The binding site on ribosomal silencing factor RsfS posed a mixed chemical problem. Its helices, strands and loops presented aromatic and aliphatic side chains among charged ones, mostly acidic, so a binder had to cover greasy surface without stranding charges away from water.

Target sequence: MHIDALKTLVLDALEELKARDIAVLDVSRLTSVTDLMVVASGTSNRHLAALSDKVIQAAKEQGVPPLGVEGEAGADWVLVDLGDLVVHIMLPETRELYDLERLWADLPTDGVALEEEAHGAS

Starting nanobody (VHH): QVQLVESGGGLVQSGDSLRLSCTASGRSISSFITGWYRQAPGKRRELVADINPAGNINYADSVKGRFTISRDNTKDTVYLQMNSLKPEDTAVYYCNALRFFSAEAYWGKGTQVTVSS

Computed backbone of the complex, before any changes:
Amino acid sequence: MHIDALKTLVLDALEELKARDIAVLDVSRLTSVTDLMVVASGTSNRHLAALSDKVIQAAKEQGVPPLGVEGEAGADWVLVDLGDLVVHIMLPETRELYDLERLWADLPTDGVALEEEAHGAS
Amino acid sequence: QVQLVESGGGLVQSGDSLRLSCTASGRSISSFITGWYRQAPGKRRELVADINPAGNINYADSVKGRFTISRDNTKDTVYLQMNSLKPEDTAVYYCNALRFFSAEAYWGKGTQVTVSS
């Protein structure tokens, strides 16, 4: 699936279940691990789970099964790895604590070594 | 599996210095964003300083000029040199290692720093 179509699919899924503060960042020049990062907030742990489930199901329906999903039930941070696009779904407090946009500005642009470590099956 | 162990906390007087250490075991932390957070009673946990794999450093405004973060990758250790300590710096200090693309975050158990006037 083309990255623009994948982005639209993810954004539509998140908006349908009323995710908050959706941000899309092009990280293709910062790392080789992925091309786009989407960050969104949910209002509760149950909302994070519903949002992640919606993204997962929408992606599967289009033939893009996730490479990985992180964040167990009750988690305040869920990650869905779709390969060329990674989705972070977080409670607002957790999102503010880590401030992922700052971390993206600080990441090395050579991500080859990170690629070997970042997207394990576990 | 990264285990983080902080040390160097204690009770000091205003104007004193302390040096905190955080040693990682299990995996190398050279590819992690590592740093220090603190939590005072009744307050939420806040960033104090961190350092990314490329060596870029960020400080909270309240500690700039007084605190210095450094890292020794050969020892998997992160340091926080805290100078000119103030009572407002009183908190539990937590070491953190964050692995960005896997939502991987590790925390130490914390070390108490108490600054009396």

All structures, and all verdicts on whether an edit helped binding, were computed rather than measured. Residues were numbered sequentially along each chain, not by an antibody scheme. The baseline was the best design so far.

## Mutant 1: L98D

Versus the baseline, L98D was predicted to be the weaker binder. In CDR3, L98 had rested against target W77 and Y98, and with aspartate no reliable pose emerged. A carboxylate was presumably costly to bury against those rings.

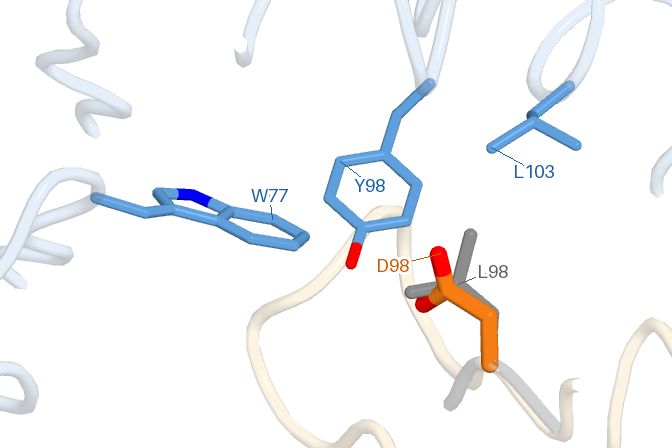
L98D laid onto the earlier pose near target W77, Y98 and L103, with the old side chain gray, the new one orange and target residues blue. In every panel, a dashed line is a polar contact in that particular model; a bond that most other predictions lack is treated as absent in the text.

## Mutant 2: I33S and R99Y

The I33S/R99Y mutant was built from the baseline and modelled as the weaker binder. Binder I33 had touched target L103, and R99 had formed a salt bridge with target E117. The mutant could not be placed with confidence, and this result alone could not apportion blame.

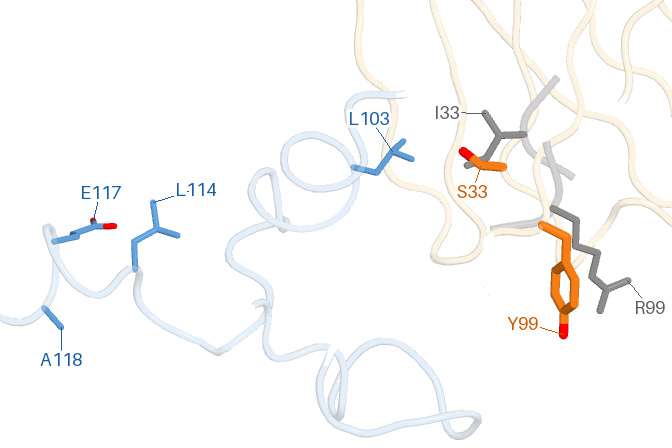
I33S and R99Y with target L103, L114, E117 and A118.

## Mutant 3: S102I

Assessed S102I; the binder was predicted to underperform the baseline. Binder S102 had only grazed target E70 and L79, and the mutant's pose was uncertain. A branched hydrocarbon may have been a poor neighbour for the glutamate.

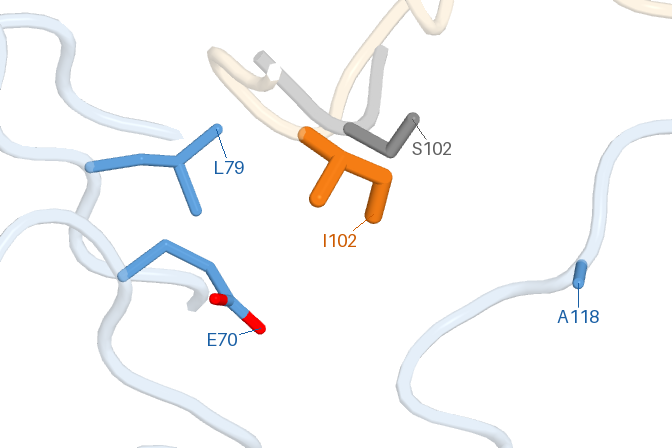
S102I with target E70, L79 and A118.

## Mutant 4: I33S

Annotation on I33S: computed to be a neutral change, and not kept. Serine gave up the CDR1 contact with target L103. Binder F100 gained target W77, while F101 lost target T31 and M37. Since I33S alone was tolerated, the setback in mutant 2 probably came from R99Y or the combination.

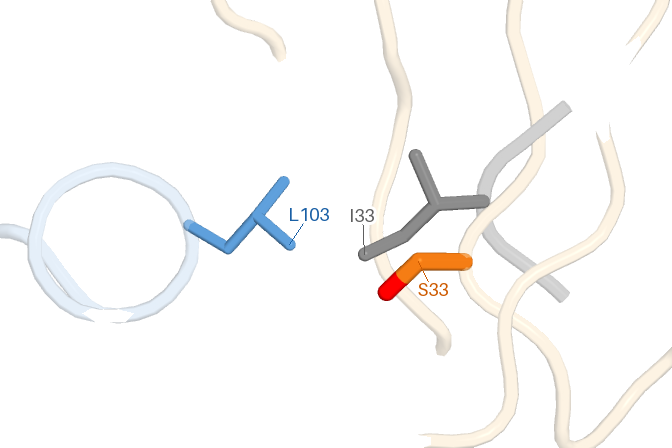
I33S with target L103.

## Mutant 5: S31W

Versus the baseline, S31W was expected to bind more weakly. In CDR1, S31 had hydrogen-bonded to target E117. No trustworthy pose was found with tryptophan, which may have been too bulky to replace that small polar contact.

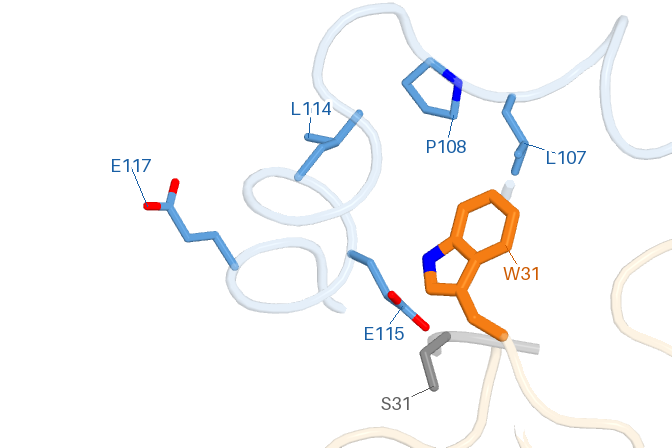
S31W with target L107, P108, L114, E115 and E117.

## Mutant 6: D50T and N56G

Built from the baseline, D50T/N56G was predicted to bind neither more strongly nor more weakly, and was set aside. The pose moved, and CDR2 position 50 exchanged a salt bridge with target R102 for packing against target L103. Binder position 56 stayed marginal, brushing target L107 instead of D106. The salt bridge therefore seemed replaceable.

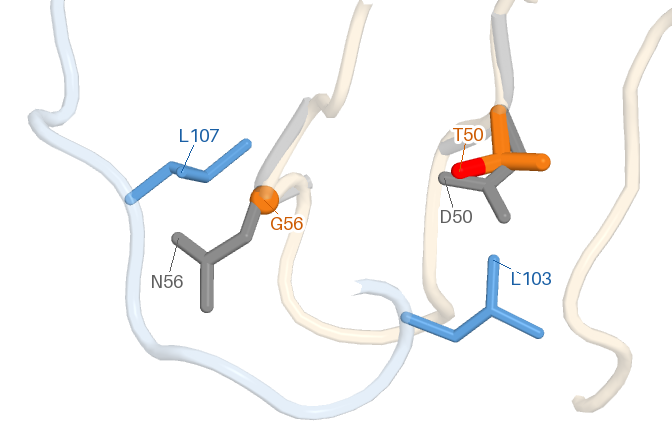
D50T and N56G with target L103 and L107, the old binder laid onto the new pose.

## Mutant 7: D50R and N52Q

Assessed D50R/N52Q; the binder outperformed the baseline in the prediction, and both edits were carried forward. In a shifted pose, R50 replaced the salt bridge to target R102 with hydrogen bonds to the backbone of target Y98 and D99, and lay against L103. Binder N52 had scarcely reached target D106 and L107, whereas Q52 also met L103.

Elsewhere, binder N58 gained a hydrogen bond to target D106, and binder N56 and W107 picked up target L107 and L97, respectively. Arginine's reach and donor groups plausibly suited the backbone carbonyls, but neither edit was tested alone.

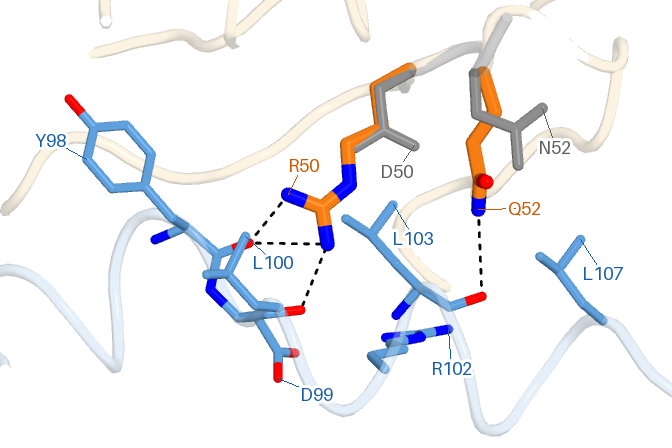
D50R and N52Q with target Y98, D99, R102 and L103, the old binder laid onto the new pose.

## Mutant 8: S102R

Annotation on S102R: predicted to be a better binder, and adopted. Where serine had hardly engaged the target, arginine formed a salt bridge with target E70 and both packed against and hydrogen-bonded to H119. The backbones of binder F100 and F101 also gained hydrogen bonds to target E116. A long cation apparently suited this acidic neighbourhood as isoleucine had not.

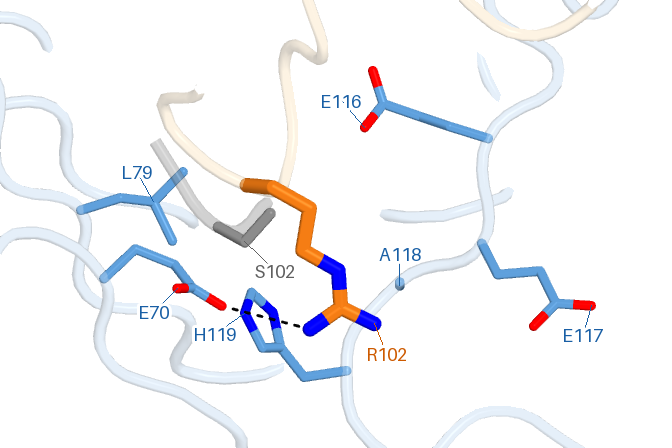
S102R with target E70, L79, E116 and H119.

## Mutant 9: N58Y

Versus the baseline, N58Y was modelled as the weaker binder. In this baseline, CDR2 residue N58 only skimmed target L103 and D106, while tyrosine leaned on target R102. The added contact did not explain the loss.

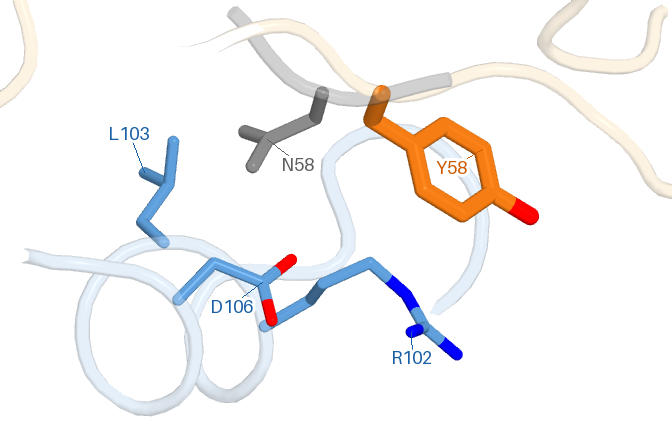
N58Y with target R102, L103 and D106.

## Mutant 10: R99L and A103H

The R99L/A103H mutant, made from the baseline, was computed to be the weaker binder. Binder R99 had by now been only loosely near target W77 and E116, and leucine made no lasting contact. H103 kept alanine's packing against target W77 and L79, adding E70 and a hydrogen bond to the W77 backbone.

However, binder F100 lost target L114 and its backbone bond to E116, while F101 traded target V86 for W104. Disturbance along CDR3 may have outweighed the local gains, though neither edit could be singled out.

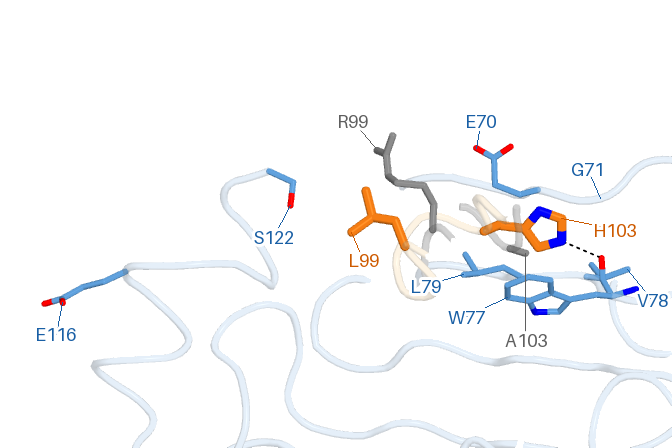
R99L and A103H with target E70, W77, L79 and E116.

## Mutant 11: F100W

Assessed F100W; the binder was predicted to outperform the baseline by a wide margin, and replaced it. F100 had contacted target M37, H88, L100, W104 and L114. As the pose shifted, tryptophan kept M37 and W104 and exchanged the rest for T31, V33, T34 and L103. The larger indole probably filled this largely nonpolar patch better.

Binder Q52 gained a hydrogen bond to target W104, and N58 to the target R102 backbone. The improvement came despite losing the backbone bonds to target E116 and some packing by binder F101.

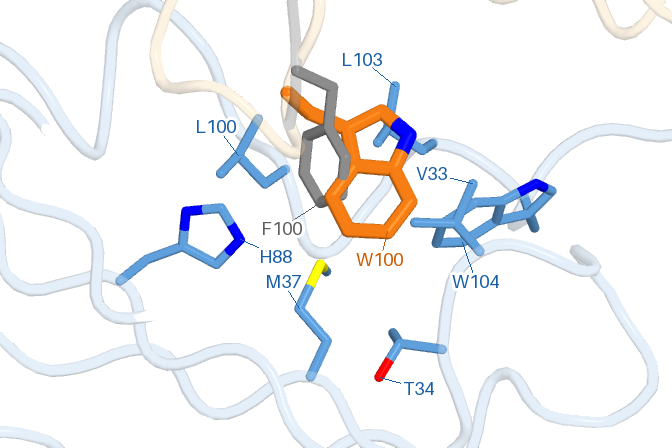
F100W with target V33, T34, M37, H88, L103 and W104.

## Mutant 12: E104G

Annotation on E104G: predicted to be a far worse binder. Both glutamate and glycine merely brushed target W77, so direct contact did not account for the drop. Binder L98 lost target W77, A103 lost target L79, and Q52 lost its bond to target W104; new contacts with target E70 and H88 did not compensate. Glycine may have loosened the CDR3 conformation that positioned its neighbours.

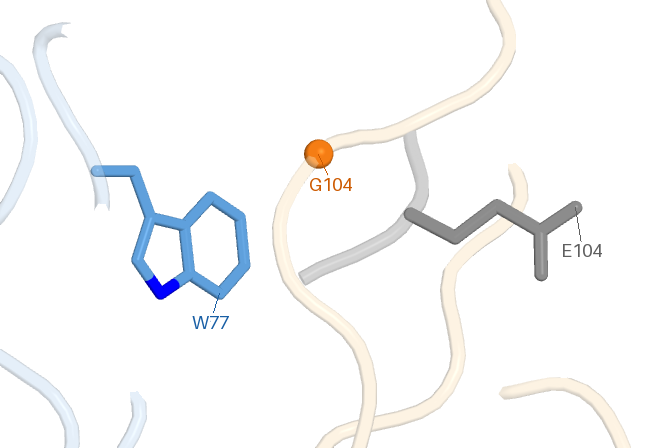
E104G with target W77.

## Mutant 13: R102F

Versus the baseline, R102F was expected to be the weaker binder. Since F100W, binder R102 had made only glancing contact with target E70 and L79. Phenylalanine settled against target H119, but the pose moved, Q52 lost its bond to target W104, and W100 lost target T34. As with isoleucine, a hydrophobe seemed ill suited here.

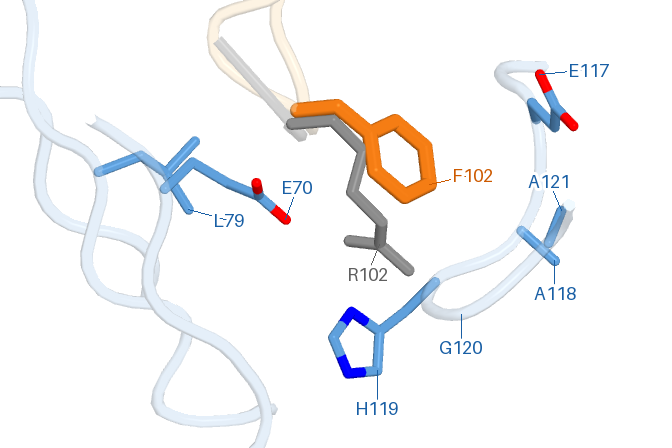
R102F with target E70, L79, E117 and H119.

## Mutant 14: Q52F

Q52F was built from the baseline, and its predicted binding was weaker. Glutamine had hydrogen-bonded to target W104 and the L103 backbone, whereas phenylalanine only lay against L103. In the altered pose, binder R50 lost target L103 and N58 lost its bond to the target R102 backbone. Packing apparently could not replace this polar network.

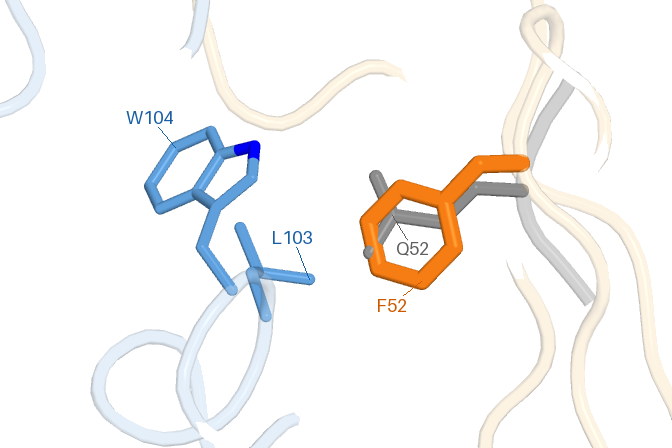
Q52F with target L103 and W104.

## Mutant 15: A105K

Assessed A105K; the binder was predicted to perform like the baseline, which was retained. Lysine kept alanine's contact with target Y98 and added W77, while binder W107 lost target L97. This CDR3 position seemed to have room for a longer side chain without profiting from it.

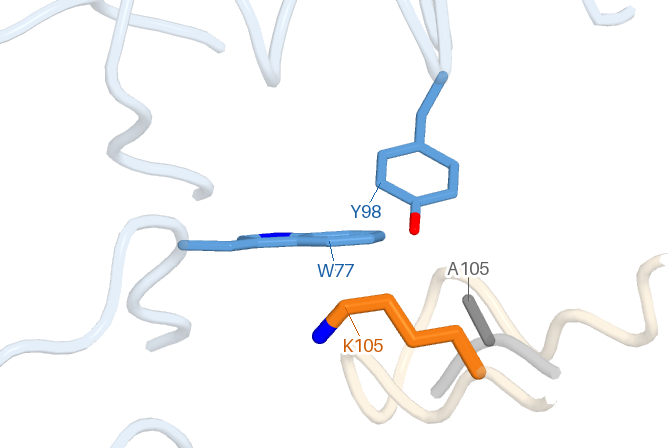
A105K with target W77 and Y98.

## Mutant 16: R50E

Annotation on R50E: computed to be a worse binder. Glutamate restored a salt bridge with target R102 but gave up arginine's bonds to the target Y98 and D99 backbone and its contact with L103. Binder Q52 and N58 also lost hydrogen bonds. Pairing with the nearby charge seemed worth less than the network around arginine.

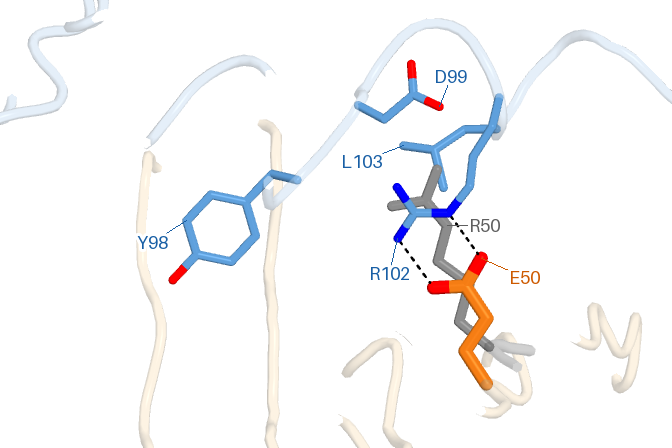
R50E with target Y98, D99, R102 and L103.

## Final design

The best design was mutant 11, carrying D50R, N52Q, F100W and S102R. It was predicted to bind far better than the start, with a confidently modelled interface.

Final sequence: QVQLVESGGGLVQSGDSLRLSCTASGRSISSFITGWYRQAPGKRRELVARIQPAGNINYADSVKGRFTISRDNTKDTVYLQMNSLKPEDTAVYYCNALRWFRAEAYWGKGTQVTVSS

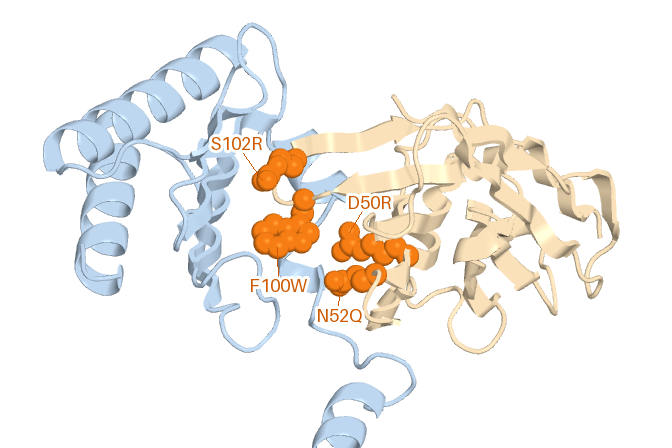
The final complex, with the target pale blue, the binder pale orange and side chains that differ from the start as orange spheres.

## What the target wanted

In the binder's CDR3, the predictions favored tryptophan at 100, against target T31, V33, T34, M37, L103 and W104. Nonpolar L98, A103 and A105 covered the patch formed by target W77, L79 and Y98, with lysine tolerated at 105. Arginine was preferred at binder position 102, near target E70.

In CDR2, they favored hydrogen-bonding side chains: R50, Q52 and N58 engaged the target backbone as well as target W104 and D106. The unedited framework also contributed, with Y37, R45 and W107 against target L97, W107 bonded to target Y98, and R44 paired with target E96.

On the binder, the predictions argued against aspartate at 98, glutamate at 50, hydrophobes at 102, the aromatics tried at 31, 52 and 58, and above all glycine at 104, a position that mattered despite scarcely meeting the target.